# Minibinder design against a Neptunomonas monooxygenase

The target is an antibiotic biosynthesis monooxygenase from Neptunomonas, possibly a single domain of the full protein.

Target sequence: MLHLVATITAKPGQRQQVLDALLDIRDDVLAEAGCYQYLPTIDMADTVARQAAQRMDTITLLEQWESLDHLEEHFQTAHLKAFQQTVEPWLESVSLQLLQPAVV

Starting 89-residue binder: SEEERERVRREIRELRDLGVRQLREARERAETSEVRHLIAIQMQFFFFQVGIIMGRLGGLEEYEAEVEEMREEMVEEAEELLEEEARRQ

Co-folded model of the target and the binder:
Amino acid sequence: MLHLVATITAKPGQRQQVLDALLDIRDDVLAEAGCYQYLPTIDMADTVARQAAQRMDTITLLEQWESLDHLEEHFQTAHLKAFQQTVEPWLESVSLQLLQPAVV
Amino acid sequence: SEEERERVRREIRELRDLGVRQLREARERAETSEVRHLIAIQMQFFFFQVGIIMGRLGGLEEYEAEVEEMREEMVEEAEELLEEEARRQ
Repeated sequence: MLHLVATITAKPGQRQQVLDALLDIRDDVLAEAGCYQYLPTIDMADTVARQAAQRMDTITLLEQWESLDHLEEHFQTAHLKAFQQTVEPWLESVSLQLLQPAVV
Repeated sequence: SEEERERVRREIRELRDLGVRQLREARERAETSEVRHLIAIQMQFFFFQVGIIMGRLGGLEEYEAEVEEMREEMVEEAEELLEEEARRQ
């Protein structure tokens, strides 16, 4: 089981368009073999004293994949490639962190 | 502006350097069967990041040669790492 955190920073005023595009493909991604989670999130308002400042242009996309093979296949899907082309003009940056469980 | 152009070139170089480092780290840490998958994933993500930079600049004829050279360098690095991995077996 692999975890992937995508930190997506949109240009000012464009986060909602990126969110809408993510939601448009979410069902297709969840139907892919080996996909266990595909969840766009945004920062909560500053309601927790120890939370870092709210990032107004950020989407944190939470993903779970069964294997690197399945993740590679995800990156080759037509719906992800179309999504990437659609959102490129709205984005400032994207970073990925591939994570494994720190069990034991 | 010239300042903005230099900032863009610096971002392109930093992205290339990061991509190369991540490819080499993936090779060093993964089992042989995983290295190919990690390289493919890194290459896909790298090209997505290039697309974001090009979209941010709103038309990049001025940088097309630099971007193409960078793409070729990344492909060559990925191929070299796969060849080195085959020799480690």

The target's site runs from a helical face bearing Leu68, Leu71, Glu72 and Phe75, past Gln84 to Leu91, to a strand spanning Glu92 to Leu98. The binder lays its second helix across this surface. All structures and binding effects here are computed, not measured, and may be mistaken. Each trial changes the binder and is compared with the parent, the best design up to that point.

## 1. Leu38Phe + Gln49Asn

On the binder's second helix, Leu38 rests against target Leu68, and Gln49 grazes target Val94. The result is a predicted loss, with no reliable placement of the binder. The ring may crowd Leu68, though the shorter amide could also matter.

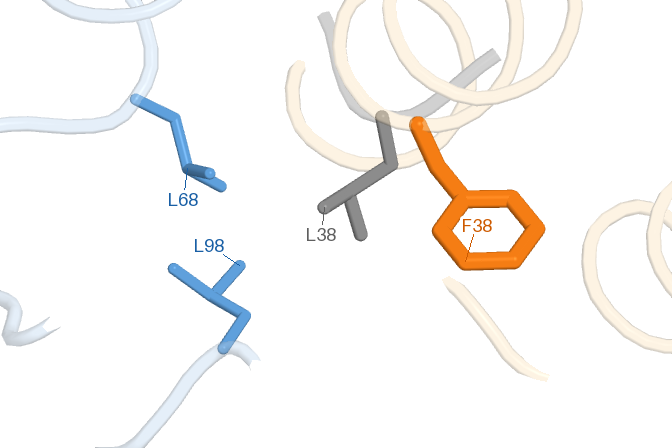
Leu38Phe near target Leu68 and Leu98, with the old side chain gray, the new one orange and target residues blue. Dashes in these pictures mark polar contacts in a single prediction; the text goes by what most predictions agree on, which may be fewer bonds.

## 2. Glu34Gln + Ala40Glu

Binder Glu34 lies against target Leu68, and Ala40 against target Glu72. The prediction is essentially unchanged. Both contacts persist, although Glu40 puts like charges close together and binder Arg56 loses its hydrogen bond to the target backbone. These apparent drawbacks seem minor or offset.

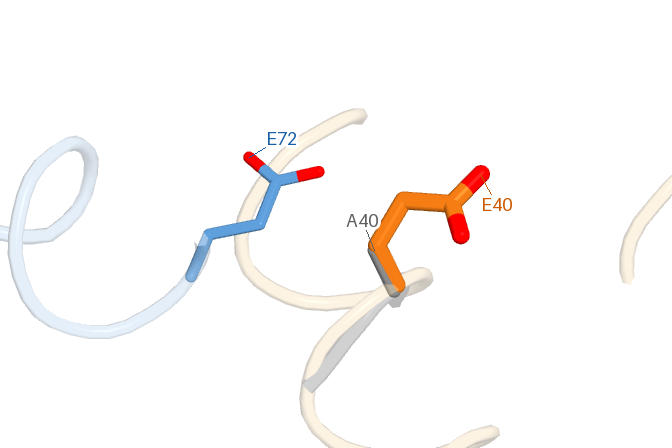
Ala40Glu beside target Glu72.

## 3. Gln44Thr + Gly55Asn

Binder Gln44 leans on target Phe75, while Gly55, at the helix's end, skims target Lys11. The variant comes out ahead in the prediction and becomes the parent. Thr44 keeps the Phe75 contact and hydrogen-bonds to target Gln76. Asn55 hydrogen-bonds to target Glu88 and nestles against it and Pro89. Either small polar group could help by finding a partner at the rim.

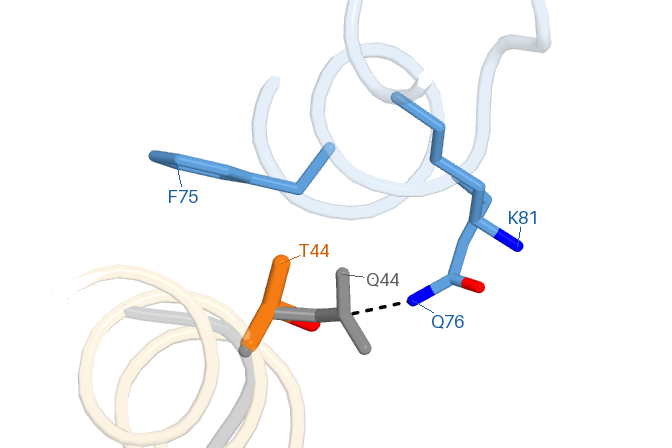
Gln44Thr with target Phe75, Gln76 and Lys81.

## 4. Arg7Tyr + Ala40Phe

Arg7, on the binder's first helix, has no lasting target contact, and Ala40 touches target Glu72. This pair is expected to hurt, and no dependable complex emerges. A rigid ring may fit poorly beside Glu72, but Tyr7 could instead disturb the binder's fold.

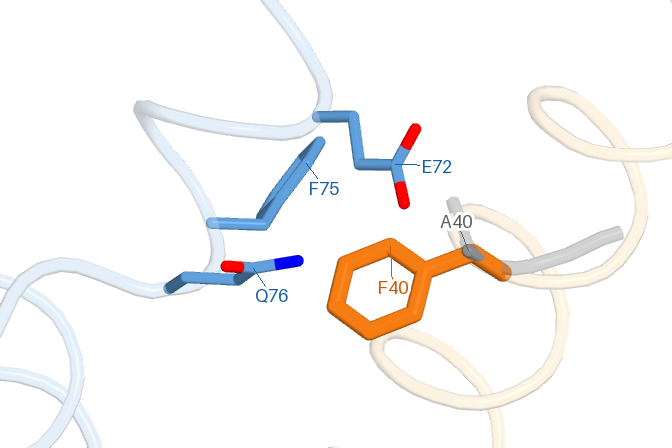
Ala40Phe near target Glu72, Phe75 and Gln76.

## 5. Leu57Gly + Ala65Arg

Binder Leu57 sits in the loop after the second helix and Ala65 in the third helix, neither in steady contact with the target. A large predicted gain follows, and both changes are kept. The new residues also stay off the target, but binder Arg27 gains a salt bridge to target Glu72, and the Asn55 backbone hydrogen-bonds to target Lys11. The effect looks indirect; perhaps glycine eases the turn.

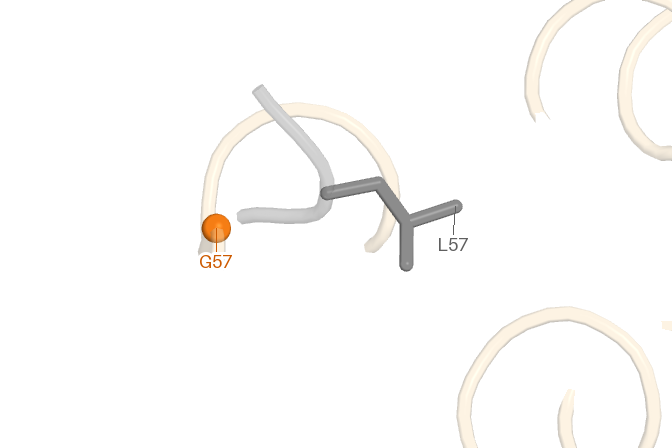
Leu57Gly, with no target residue close enough to draw.

## 6. Phe45Glu + Phe48Met

Binder Phe45 covers target Val94, Ser95 and Leu96, while Phe48 sits among target Gln84, Val87, Glu88, Leu91 and Val94. The variant is far inferior by the score and finds no convincing binding position. Burying a carboxylate against nonpolar groups is costly, and methionine may not replace a broad ring.

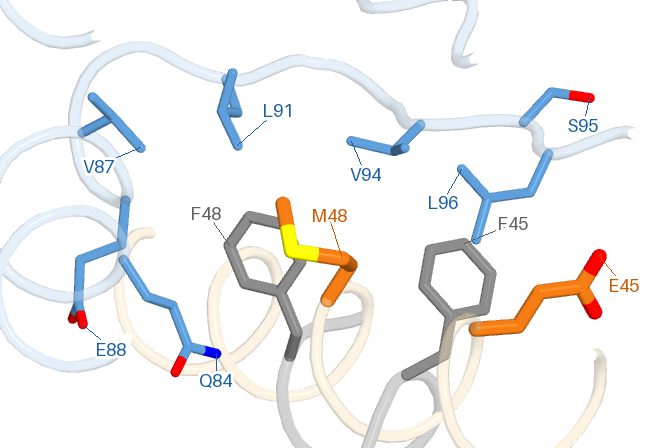
Phe45Glu + Phe48Met facing target Val87, Leu91, Val94 and Leu96.

## 7. Arg27Lys + Gly51Ser

Binder Arg27 reaches from the first helix to pair with target Glu72, and Gly51 brushes target Glu88. The score holds about level, so the parent stays. The salt bridge disappears and Ser51 remains marginal. Binder Phe48 loses some packing, while Asn55 regains its hydrogen bond to Glu88. The Arg27 bridge appears dispensable.

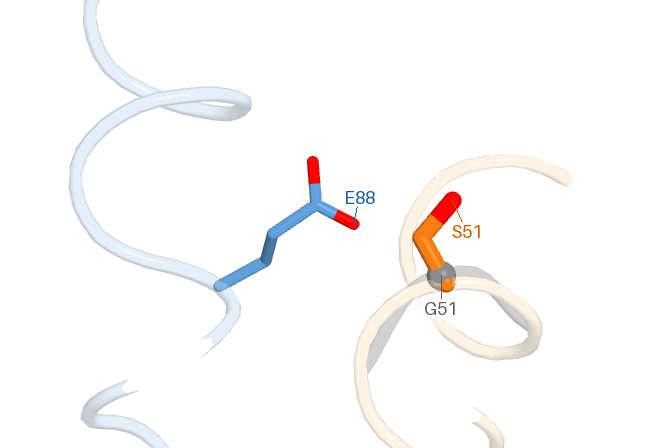
Gly51Ser next to target Glu88.

## 8. Leu38Ser + Ile41Tyr

Binder Leu38 meets target Leu68, and Ile41 fits among target Leu71, Glu72 and Phe75. The prediction puts this pair far behind, with the binder's position uncertain. Serine would strip away nonpolar cover, and tyrosine may be too large for the isoleucine's niche.

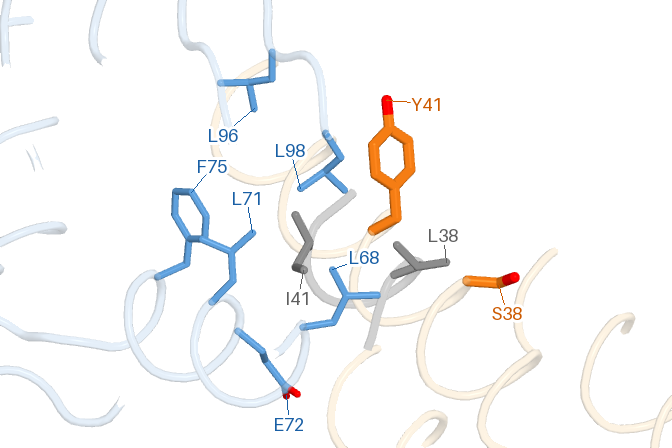
Leu38Ser + Ile41Tyr opposite target Leu68, Leu71, Glu72 and Phe75.

## 9. His37Val + Ile52Lys

Binder His37 lies along target Leu68 and Asp69 and hydrogen-bonds to Glu72. Ile52 contacts target Leu91 and Val94. The changes bring a large predicted loss and no trustworthy pose. Valine cannot make that hydrogen bond, and lysine brings charge to a nonpolar patch; either could be responsible.

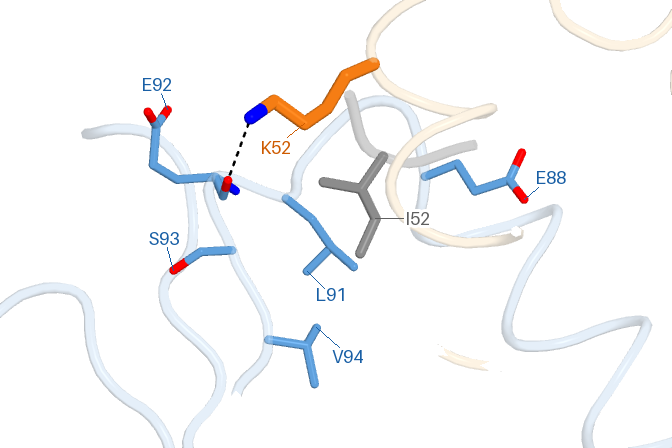
Ile52Lys near target Leu91, Glu92 and Val94.

## 10. Phe47Glu + Tyr63Leu

Binder Phe47, in the second helix, and Tyr63, in the third, make no consistent target contact. The variant is superior by the score and takes over as parent. Neither replacement engages the target, though binder Thr44 recovers its hydrogen bond to target Gln76, which had lapsed. The contacts explain little here, and a shift in the binder's own packing is possible.

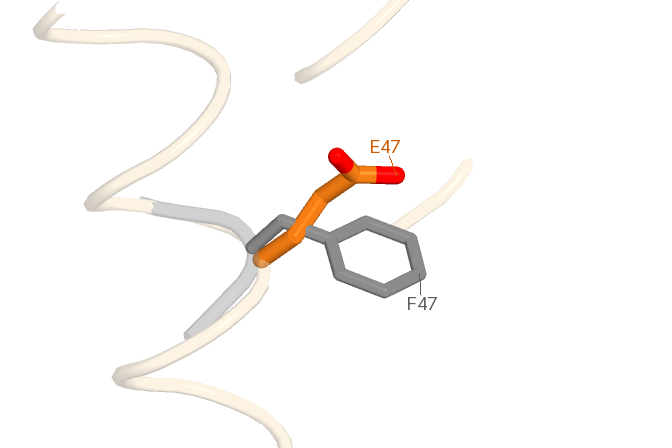
Phe47Glu, with no target residue within drawing range.

## 11. Thr44Ile + Phe48Ser

Binder Thr44 touches target Phe75 and hydrogen-bonds to Gln76, while Phe48 fills the hollow around target Val87, Leu91 and Val94. These changes are expected to hurt badly. Ile44 keeps Phe75 but cannot make the hydrogen bond, and Ser48 only grazes target Gln84 and Glu88. The emptied hollow is the likelier cost.

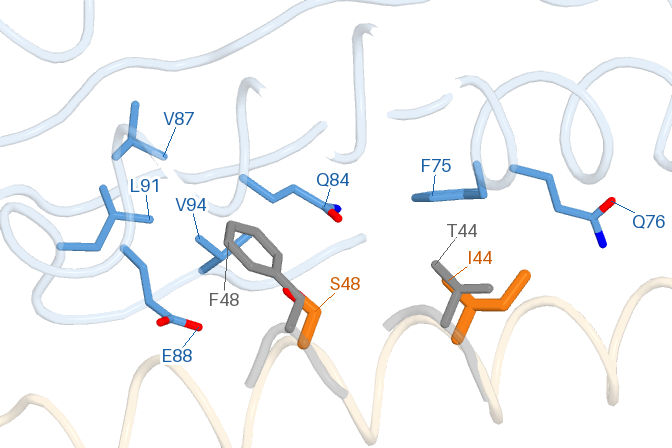
Thr44Ile + Phe48Ser with target Phe75, Gln76, Val87, Leu91 and Val94.

## 12. Ala40Met + Ile41Val

Both binder residues touch target Glu72, and Ile41 also reaches target Leu71 and Phe75. The pair comes out behind in the prediction. Met40 still meets Glu72, whereas Val41 retains only Leu71 and Phe75. The shorter branch may underfill its space, though methionine could share the blame.

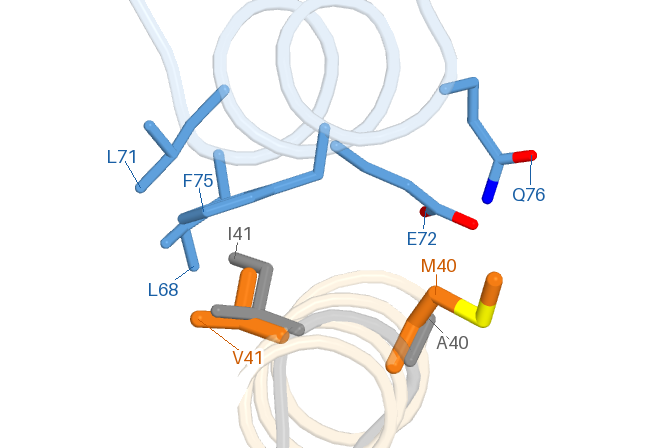
Ala40Met + Ile41Val against target Leu71, Glu72 and Phe75.

## 13. Thr44Ile + Phe45Val

Binder Thr44 contacts target Phe75 and Gln76, and Phe45 lies over the target strand from Val94 to Leu96. Predicted binding scarcely moves, and the parent is retained. Ile44 again gives up the hydrogen bond, while Val45 touches target Phe75 and Leu96. A smaller nonpolar group seems adequate at 45, and the tolerance of Ile44 points to Ser48 as the main problem in trial 11.

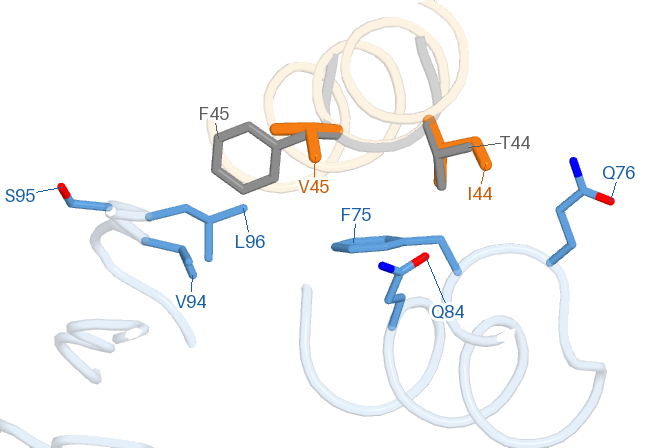
Thr44Ile + Phe45Val near target Phe75, Gln76, Val94 and Leu96.

## 14. Ile52Pro + Arg56Asn

Binder Ile52 rests on target Leu91 and Val94. From the following loop, Arg56 forms a salt bridge with target Glu92 and hydrogen-bonds to its backbone. The predicted loss is large. Pro52 keeps only Leu91, Asn56 makes neither polar link, and contacts shift as far away as binder Glu34. Proline probably distorts the helix, compounding the lost charge pair.

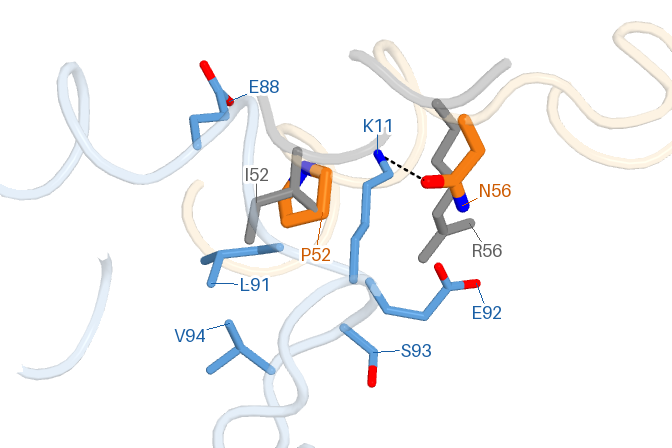
Ile52Pro + Arg56Asn beside target Leu91, Glu92 and Val94.

## 15. Phe48Leu + Ile52Glu

Binder Phe48 and Ile52 share the patch formed by target Leu91 and Val94. By the score, the variant is much inferior, and its docking is unresolved. Leucine offers less surface than the ring, and glutamate would sit on nonpolar ground near the target's acidic Glu88 and Glu92.

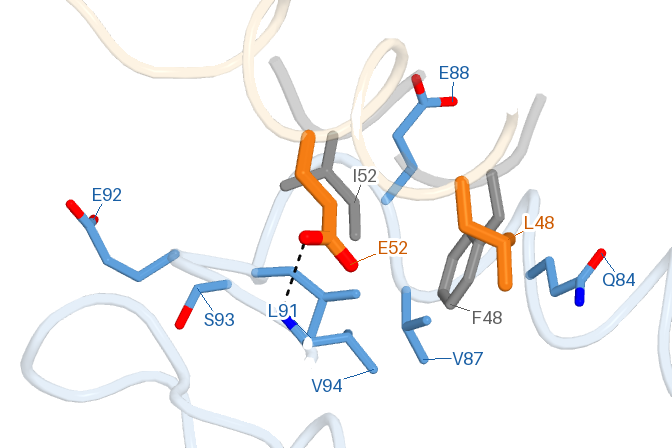
Phe48Leu + Ile52Glu near target Glu88, Leu91, Glu92 and Val94.

## 16. Ile41His + Phe48Asn

Binder Ile41 sits by target Leu71 and Phe75, and Phe48 by target Val87, Leu91 and Val94. The design falls far behind in the prediction, without a credible bound arrangement. Polar groups at both positions probably remove much of the hydrophobic drive to associate.

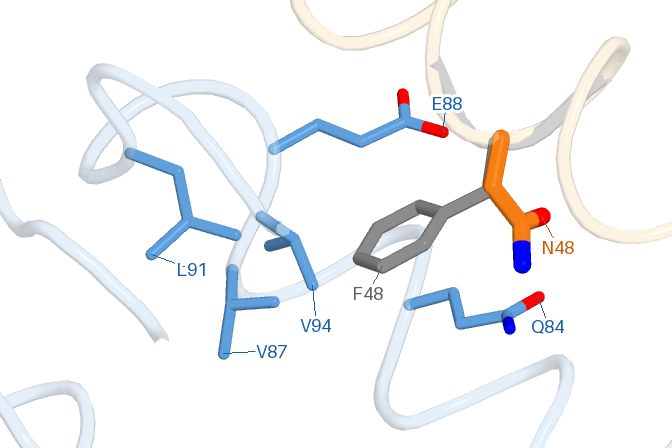
Phe48Asn laid onto the parent's pose, near target Val87, Leu91 and Val94.

## 17. Leu38Pro + Ile41Arg

Binder Leu38 and Ile41 together cover target Leu68, Leu71 and Phe75. A heavy predicted loss results, with no settled pose. Proline may kink the helix, and although arginine could in principle pair with target Glu72, it would put charge among nonpolar side chains.

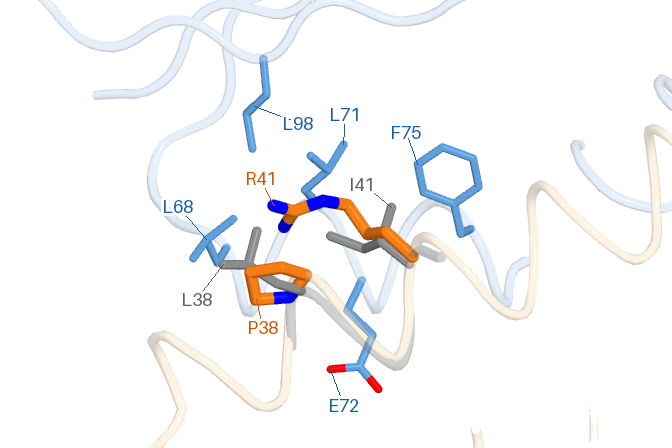
Leu38Pro + Ile41Arg laid onto the parent's pose, facing target Leu68, Leu71, Glu72 and Phe75.

## 18. Ile52Leu + Arg56Asn

Binder Ile52 touches target Leu91 and Val94, and Arg56 holds target Glu92 by both side chain and backbone. The combination is expected to hurt. Leu52 adds contact with target Glu88 and Ser93, but binder Phe48 loses Val87, Glu88 and Leu91. Asn56 keeps the backbone hydrogen bond without the salt bridge. The milder loss than in trial 14, which shares Asn56, suggests leucine suits position 52 better than proline.

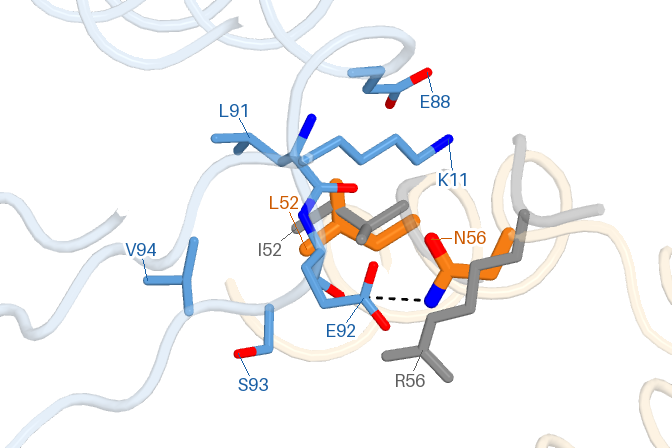
Ile52Leu + Arg56Asn with target Glu88, Leu91, Glu92, Ser93 and Val94.

## 19. Phe45Tyr + Ile52Lys

Binder Phe45 and Ile52 flank target Val94, reaching Leu96 and Leu91 respectively. The variant comes out far behind in the prediction and cannot be placed with confidence. Lys52 again accompanies a large loss, consistent with charge being unwelcome there, though a buried hydroxyl at 45 may contribute.

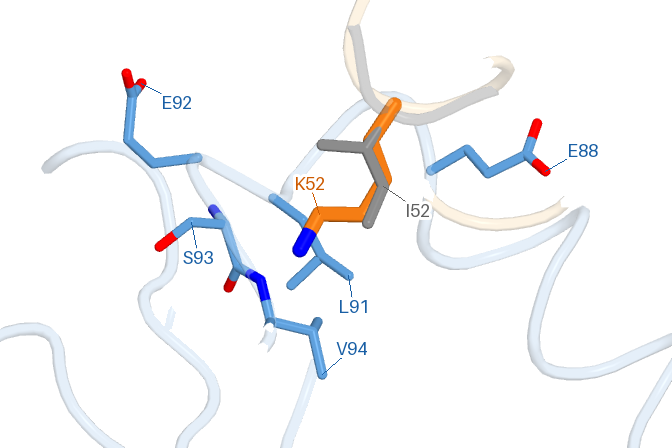
Ile52Lys laid onto the parent's pose, near target Leu91, Glu92 and Val94.

## The resulting design

The best design comes from trial 10 and carries Gln44Thr + Phe47Glu + Gly55Asn + Leu57Gly + Tyr63Leu + Ala65Arg. It is far superior to the start by the score, with a confidently modelled interface.

Final sequence: SEEERERVRREIRELRDLGVRQLREARERAETSEVRHLIAIQMTFFEFQVGIIMNRGGGLEELEREVEEMREEMVEEAEELLEEEARRQ

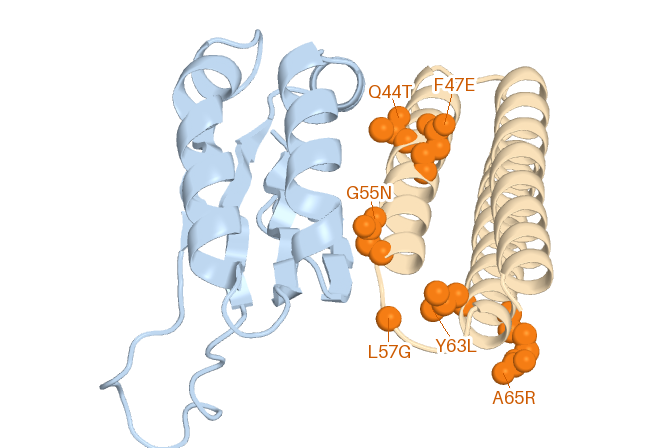
The final complex, with the target pale blue, the binder pale orange and side chains that differ from the start as orange spheres.

## What this target wants

The predictions favor a continuous nonpolar stripe on the binder's second helix: Leu38 on target Leu68, Ile41 between target Leu71 and Phe75, Phe48 among target Val87, Leu91 and Val94, and Ile52 on Leu91 and Val94. Every variant altering one of these comes out behind, though paired changes blur individual roles. Position 45, over target Leu96, appears to accept phenylalanine or valine.

Around that stripe, the favored design has polar partners: His37 for target Glu72, Thr44 for Gln76, Gln49 for the Val94 backbone, Asn55 by Lys11 and Glu88, and Arg56 for Glu92. Arg56 looks worth keeping, while the Thr44 hydrogen bond seems optional. Positions off the interface also deserve attention, since the largest predicted gain arises there.

The predictions argue against charged or polar groups within the stripe, aromatic rings at 38, 40 or 41, smaller side chains at 48, and proline in the binding helix.